A binder to this site on the sigma-70 family RNA polymerase sigma factor of Cytobacillus oceanisediminis must cover a largely helical surface where aromatic and aliphatic side chains lie among charges of both signs. The problem is to bury the greasy parts without leaving the charges unpaired. Every structure and binding outcome here is computed rather than measured.

Target: MESFEQVAAQYEPMIHQIIRSLSIYKNQEEYFQIALIRLWEAWNLFDHTQGKFLTFAYTIVKQKLIDELRKTRMQKNSTCHPE

Starting antibody Fv: VH: EVQLQESGPSLVKPSQTLSLTCSVTGDSITSNGWSWIRKFPGNKLEYMGYITFSGIVYYHPSLKSRISITRDTSKNQYYLQLNSVTTEDTATYYCASMAGAVWGAGTTVTVSS VL: DIVLTQSPATLSVTPGDSVSLSCRASQSVNQILHWYQQKSHESPRLLIKYADTLSSGIPSRFSGSGSGTDFTLSINSVETEDFGMYFCQQSNDLPYTFGGGTKLEIK

Folding the sequences together gives this model.
């Protein structure tokens, strides 16, 4: 059906909006690629003919980027924190 | 309909390299991400790693010194290479789509002298 | 690594019983938890995706619920073809991990 390139183009504005909303100013391309992978995982599993996919994709991509930001902060402090 | 089929040896000697092929039909190898998952005796499953639609790889940290996942777009295949195997690598190996919607039948690999 | 703890390890039931299988994560996996069925001599089959969404072709007697750390797979009126292994799997954080499984067996 649709290629991933077509899907990525369709949802790129959503990803950029999330990145802006989280105030991610450094390494934006890295976070963009992380978001694309999460989007693709959701696209492959969801029936995207249902009208709920955009809302679902937004939620799980935003959750992923928040978690990645948290990991970056923990890595910065990892010498002081046990697992 | 997307189908996946593993192929490769069923017996590998310790210290050798395990090489498996996954043949993909019904979809282009570049339109999805693809993973390798193994099931040990005793029903323990391990997600070994994946290769994305754009060729980016991820490897489980415990395997990253010995594992390679690659693909050949002209053959519509992707591959697992696991170096320096031991008897602890005896398992059933599955290829699967990255999100887990489609699995191959699995191939059992025994590592033994 | 996120540890998924499934309970019970074995569940012995009579066909027609309704059952619930538990998966507990060592930290939040949001809703990004999936359930697989694996019968003897078969590959795993995706039953439930994203905690509560039935995969295509899966009978409606299967359902899933939960978010965060506590998840449940329910089978309403177990049928003879349902016996086998059930695994939960999280794809929220790398490395992706599986639970240890629950064996559903005939009583």
């Amino acid at each position: 059906m649709e290629s991933f390139e077509q899907v990525a183009a369709q949802y790129e504005p959503m990803i950029h909006q999330i990145i802006r909303s989280l105030s991610i100013y450094k390494n934006q391309e890295e976070y963009f690629q992380i978001a694309l992978i999460r989007l693709w995982e959701a696209w492959n599993l969801f029936d995207h003919t249902q009208g709920k996919f955009l809302t679902f994709a937004y939620t799980i991509v935003k959750q992923k980027l928040i978690d990645e930001l948290r990991k970056t902060r923990m890595q910065k402090n990892s010498t002081c924190h046990p697992e | 309909e997307v189908q996946l089929q593993e192929s490769g040896p069923s017996l590998v000697k310790p210290s050798q390299t395990l090489s498996l092929t996954c043949s993909v039909t019904g979809d282009s190898i570049t339109s999805n991400g693809w993973s390798w998952i193994r099931k040990f005796p005793g029903n323990k499953l391990e997600y070994m790693g994946y290769i994305t639609f754009s060729g980016i790889v991820y490897y489980h940290p415990s395997l990253k010194s010995r594992i390679s996942i690659t693909r050949d777009t002209s053959k519509n295949q992707y591959y697992l290479q696991l170096n320096s195997v031991t008897t602890e690598d005896t398992a059933t190996y599955y290829c699967a789509s990255m999100a887990g919607a489609v699995w191959g039948a699995g191939t059992t690999v025994t590592v033994s002298s | 690594d996120i540890v998924l703890t499934q309970s019970p390890a074995t569940l012995s039931v009579t066909p027609g019983d309704s059952v619930s299988l538990s998966c507990r994560a060592s930290q939040s996996v949001n809703q990004i938890l999936h359930w697989y069925q694996q019968k003897s001599h078969e590959s795993p089959r995706l039953l439930i995706k994203y905690a509560d969404t039935l995969s295509s072709g899966i009978p409606s007697r299967f359902s899933g619920s939960g978010s965060g750390t506590d998840f449940t797979l329910s089978i309403n009126s177990v049928e003879t073809e349902d016996f086998g292994m059930y695994f939960c799997q999280q794809s929220n954080d790398l490395p992706y991990t599986f639970g240890g499984g629950t064996k559903l067996e005939i009583k």

HC and LC mark the antibody's heavy and light chains, each numbered sequentially, and residues without a chain label are the target's. Each mutant is built on the current lead, initially the starting Fv.

The first edit is LC serine 91 to glutamine, in CDR-L3, where the backbone hydrogen-bonds to Arg38. With this edit, the complex is predicted to hold about as well as before, and the lead is unchanged. The bond persists, as suits a contact made by the main chain, and LC Asn92 gains one to Asp67.

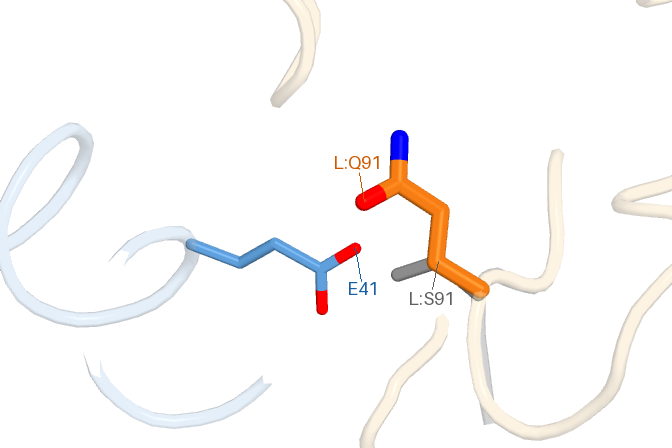
LC serine 91 to glutamine near Glu41, with the old side chain gray, the new one orange and target residues blue. The close-ups each come from a single predicted structure, whose polar contacts are dashed; the text follows the consensus of the predictions, so the two can differ.

HC glycine 33 to isoleucine alters a CDR-H1 residue that only grazes Trp40. Following the edit, the modelled complex is more stable, and this mutant becomes the current lead. The isoleucine rests against Phe4 and Trp40, probably filling hydrophobic space that glycine leaves empty. HC Ser31 also gains a backbone hydrogen bond with Phe4, although some packing elsewhere is lost.

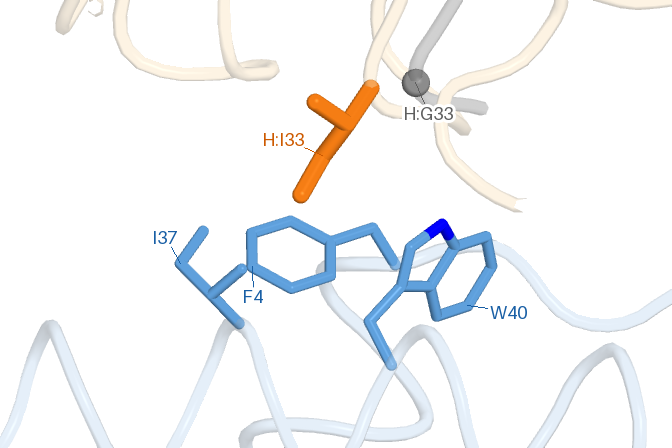
HC glycine 33 to isoleucine, with Phe4, Ile37 and Trp40.

Next, HC isoleucine 33 to phenylalanine is paired with HC alanine 99 to phenylalanine. The isoleucine contacts Phe4 and Trp40, and the CDR-H3 alanine contacts Glu41 and Leu45. The mutant is predicted to fall far below the current lead. No reliable binding arrangement emerges, perhaps because one or both rings lack room.

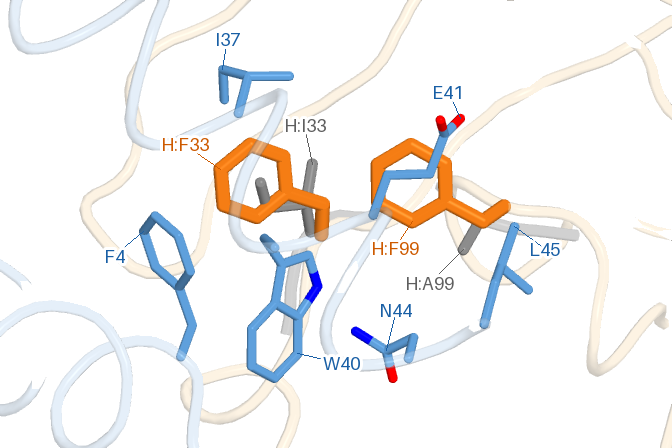
HC isoleucine 33 and alanine 99 to phenylalanine, laid onto the earlier pose near Phe4, Trp40, Glu41 and Leu45.

LC histidine 34 to arginine comes with LC tyrosine 50 to phenylalanine. The histidine brushes Glu41 and Leu45, while the CDR-L2 tyrosine hydrogen-bonds to the Ala42 backbone and lies against Leu45 and Phe56. Predicted binding after these edits is greatly reduced. The antibody cannot be placed with confidence, and either a crowded arginine or the missing hydroxyl could be responsible.

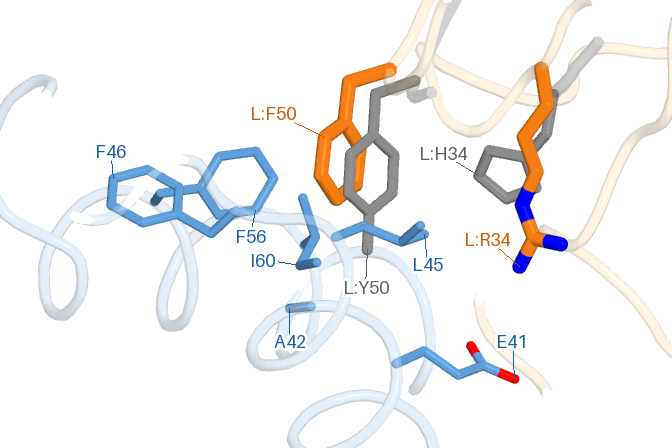
LC histidine 34 to arginine and tyrosine 50 to phenylalanine, with Glu41, Ala42, Leu45 and Phe56.

HC isoleucine 56 to threonine changes a CDR-H2 residue touching Gln33, and LC threonine 53 to serine changes a CDR-L2 residue with no stable target contact. Per the model, the pair boosts affinity, and both edits enter the current lead. HC Thr56 has no lasting contact and LC Ser53 just reaches Asp47, so the contacts neither explain the gain nor assign it to either edit.

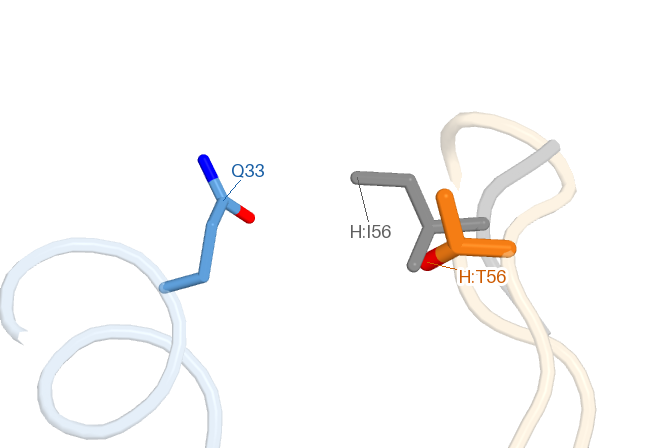
HC isoleucine 56 to threonine, with Gln33.

HC methionine 98 to tryptophan replaces a CDR-H3 side chain lying against Glu41. With tryptophan in place, the binder is predicted to do far worse than the current lead. Its position on the target becomes uncertain, suggesting that a space suited to flexible methionine cannot take a rigid indole.

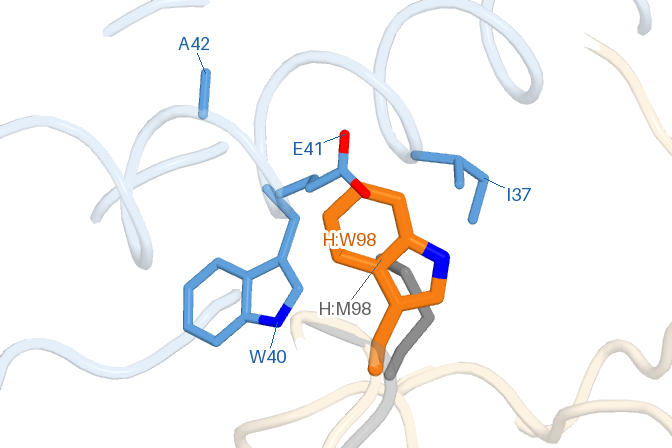
HC methionine 98 to tryptophan, laid onto the earlier pose near Ile37, Trp40 and Glu41.

HC tyrosine 50 to asparagine concerns a CDR-H2 ring resting on Ile37. Owing to this edit, the modelled complex weakens. The short, polar asparagine keeps no steady hold on the target. HC Ile33 and HC Phe53 pick up Ile37 but apparently cannot replace the ring, and the backbone bond from HC Ser31 to Phe4 is lost.

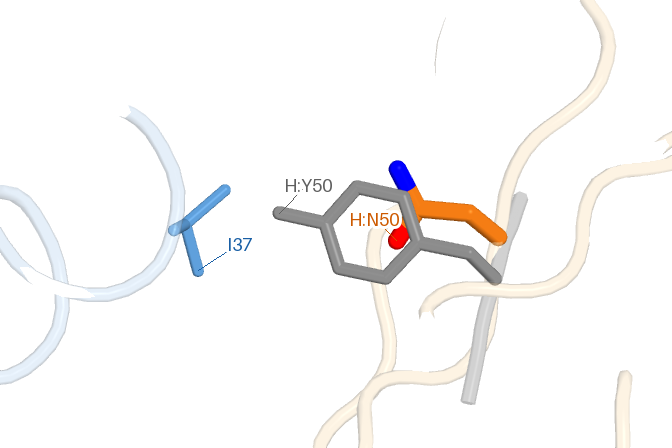
HC tyrosine 50 to asparagine, with Ile37.

LC serine 53 to asparagine revisits the residue skimming Asp47. Following the edit, the complex is predicted to be about equally stable, and serine stays. Asparagine only brushes Leu45 and Asp47, so either small, neutral side chain seems acceptable at this edge.

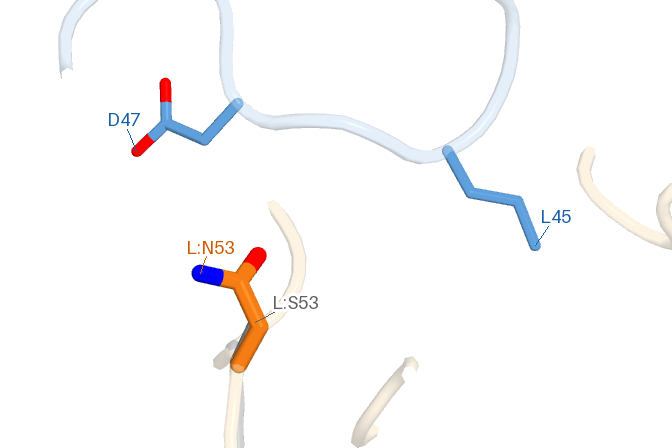
LC serine 53 to asparagine, with Leu45 and Asp47.

HC serine 31 to glycine affects a CDR-H1 residue that touches Ser3 and bonds backbone to backbone with Phe4. The mutant roughly matches the current lead in the prediction and is not adopted. The Ser3 contact goes but the hydrogen bond remains, suggesting that the side chain contributes little.

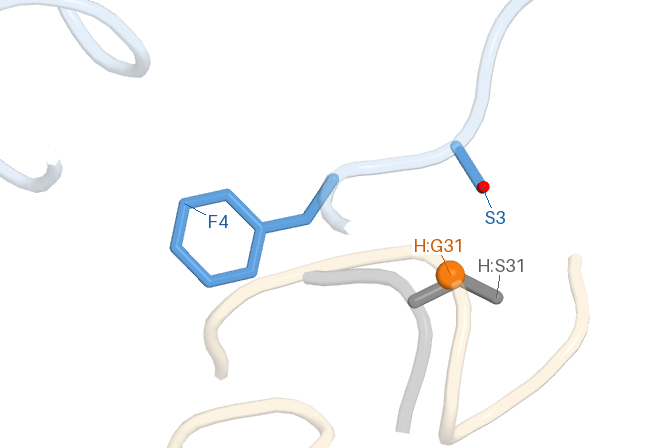
HC serine 31 to glycine, with Ser3 and Phe4.

HC threonine 52 to phenylalanine is combined with LC aspartate 93 to tryptophan. The threonine grazes Ile37, and the CDR-L3 aspartate forms salt bridges with Lys64 and Lys71 while sitting near the like-charged Asp67. Computed binding after these edits drops sharply. HC Phe52 meets Gln33 and Ile37, and LC Trp93 meets Asp67 and Lys71. This packing may not repay the loss of the salt bridges and the Phe4 backbone bond, though neither edit is isolated.

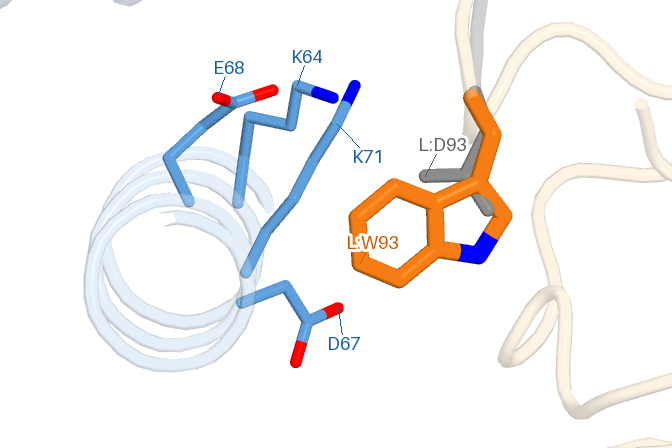
LC aspartate 93 to tryptophan, with Lys64, Asp67, Glu68 and Lys71.

LC aspartate 93 to leucine changes the same partner of Lys64 and Lys71 on its own. Per the model, it greatly lowers affinity. Leucine makes only glancing contact with Lys64, Asp67 and Glu68, and the Phe4 backbone bond again disappears. Pairing with the lysines appears to be worth more than escaping repulsion from Asp67.

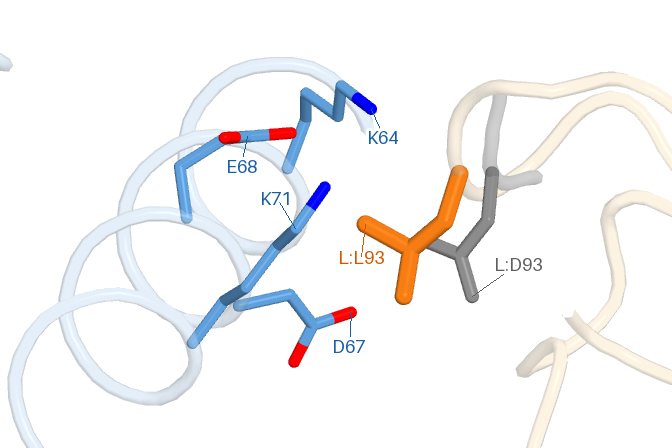
LC aspartate 93 to leucine, with Lys64, Asp67, Glu68 and Lys71.

LC asparagine 30 to tyrosine alters a CDR-L1 residue touching Gln63. With tyrosine in place, the binder is predicted to outperform the current lead and replaces it. The tyrosine lies across Gln63 and Asp67 and hydrogen-bonds to Asp67, so greater reach and a polar tip probably both help. At Arg38, a bond from LC Asn92 appears as the backbone bond from LC Ser91 goes.

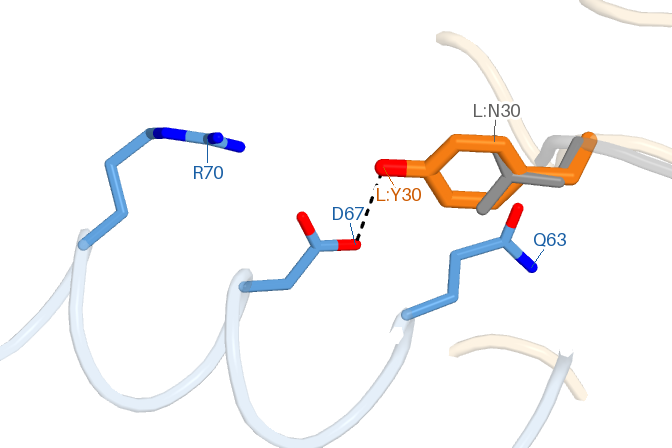
LC asparagine 30 to tyrosine, with Gln63, Asp67 and Arg70.

LC histidine 34 to tyrosine accompanies LC serine 53 to lysine. The histidine lightly touches Glu41 and Leu45, and the serine Asp47. Owing to these edits, the modelled complex weakens greatly. LC Tyr34 contacts Leu45, while LC Lys53 lies against Phe56 and makes no salt bridge to Asp47. Crowding or a poorly placed charge could be the cause.

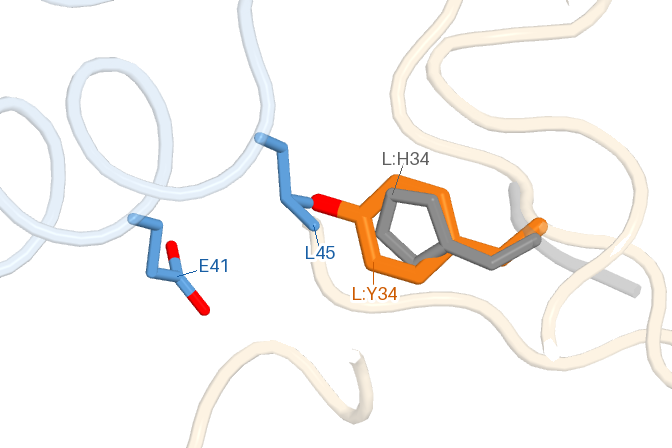
LC histidine 34 to tyrosine, with Glu41 and Leu45.

HC phenylalanine 53 to leucine is paired with LC lysine 49 to glycine. The CDR-H2 ring contacts Phe4 and Trp40, and the framework lysine lies against Leu45 and hydrogen-bonds to its backbone. Following the edits, the predicted complex is less stable. Leucine keeps Phe4 but loses Trp40, glycine hardly reaches Leu45, and LC Tyr50 trades its Ala42 bond for one to Glu41. Either truncation could account for the decline.

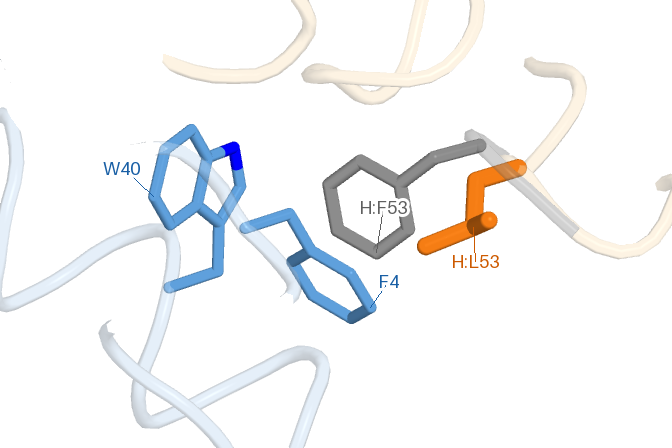
HC phenylalanine 53 to leucine, with Phe4 and Trp40.

LC tyrosine 50 to phenylalanine now comes with LC serine 53 to aspartate. The tyrosine bonds to the Ala42 backbone and contacts Ala42, Leu45 and Phe56, while the serine skims Asp47. The mutant stands far below the current lead in the prediction. Phenylalanine keeps the packing but loses the hydrogen bond, and aspartate brings a negative charge close to Asp47. Both are plausible costs.

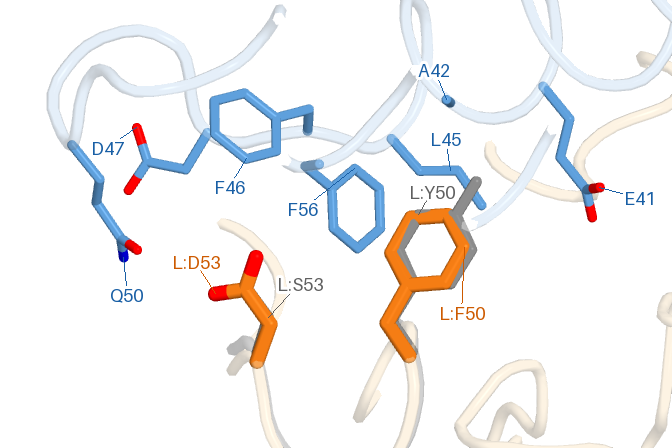
LC tyrosine 50 to phenylalanine and serine 53 to aspartate, with Ala42, Leu45, Asp47 and Phe56.

HC asparagine 32 to arginine replaces a CDR-H1 residue that both rests on Trp40 and hydrogen-bonds to it. Predicted binding after the edit is reduced. Arginine retains the packing without the bond, suggesting that the short amide fits this spot better.

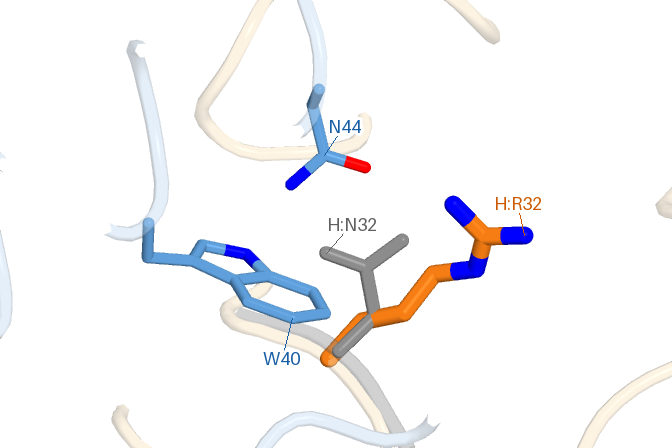
HC asparagine 32 to arginine, with Trp40 and Asn44.

HC isoleucine 33 to aspartate and HC threonine 52 to methionine change residues that lie against Trp40 and graze Ile37, respectively. Per the model, the pair lowers affinity severely. No dependable complex emerges. A carboxylate in this hydrophobic patch is a likely burden, although the longer methionine may contribute.

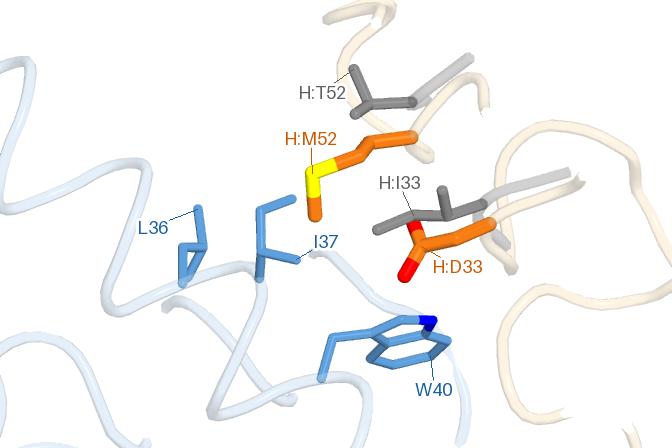
HC isoleucine 33 to aspartate and threonine 52 to methionine, laid onto the earlier pose near Leu36, Ile37 and Trp40.

HC serine 31 to alanine is combined with LC tyrosine 96 to asparagine. In the current lead, the serine brushes Phe4 and Trp40, and the CDR-L3 tyrosine brushes Ile37. With both edits in place, the binder is predicted to roughly match the lead, which is kept. HC Ala31 touches Ser3 and makes the Phe4 backbone bond, while LC Asn96 has no stable contact. Neither original side chain seems essential.

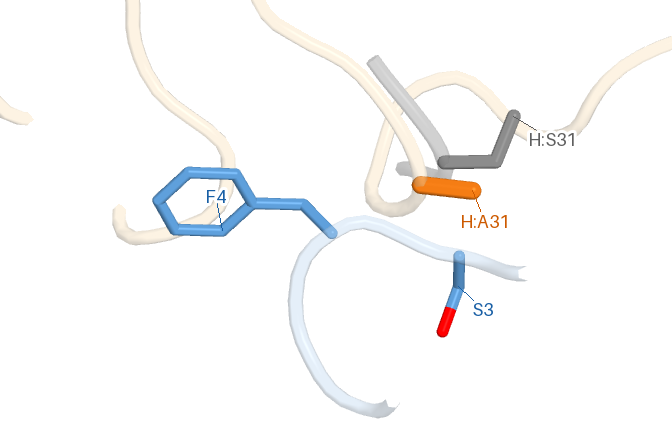
HC serine 31 to alanine, with Ser3 and Phe4.

The best design carries HC glycine 33 to isoleucine, HC isoleucine 56 to threonine, LC threonine 53 to serine and LC asparagine 30 to tyrosine. It is predicted to bind far better than the starting Fv, through a confidently modelled interface.

Final design: VH: EVQLQESGPSLVKPSQTLSLTCSVTGDSITSNIWSWIRKFPGNKLEYMGYITFSGTVYYHPSLKSRISITRDTSKNQYYLQLNSVTTEDTATYYCASMAGAVWGAGTTVTVSS VL: DIVLTQSPATLSVTPGDSVSLSCRASQSVYQILHWYQQKSHESPRLLIKYADSLSSGIPSRFSGSGSGTDFTLSINSVETEDFGMYFCQQSNDLPYTFGGGTKLEIK

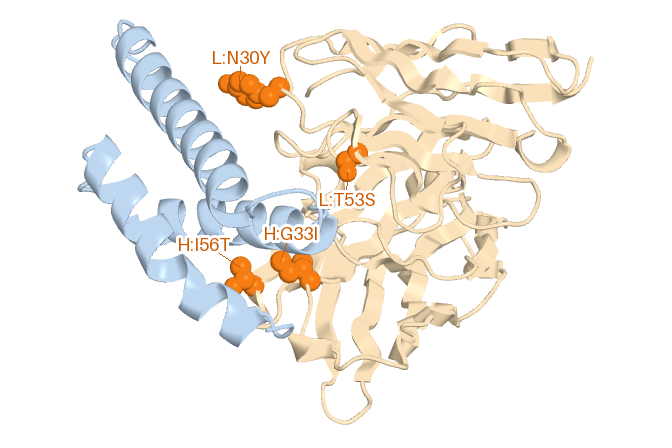
The final complex, with the target pale blue, the binder pale orange and side chains that differ from the start as orange spheres.

Over Phe4, Ile37 and Trp40, the predictions favor fitted hydrophobic cover from HC Ile33, HC Tyr50 and probably HC Phe53, with HC Asn32 hydrogen-bonding to Trp40. Near Glu41 they prefer methionine to tryptophan at HC 98. On the charged helix they favor an acid at LC 93 for Lys64 and Lys71, and a tyrosine at LC 30 for Asp67. LC Lys49 and LC Tyr50, which bond to the target's backbone, look worth keeping, though each is changed only alongside another edit. Small neutral residues serve at HC 31 and LC 53.

The predictions argue against a hydrophobe at LC 93, a short polar residue at HC 50 and arginine at HC 32. On the weaker evidence of paired edits, they also discourage extra bulk at HC 52, HC 99 and LC 34, a ring or an acid at HC 33, and either charge at LC 53.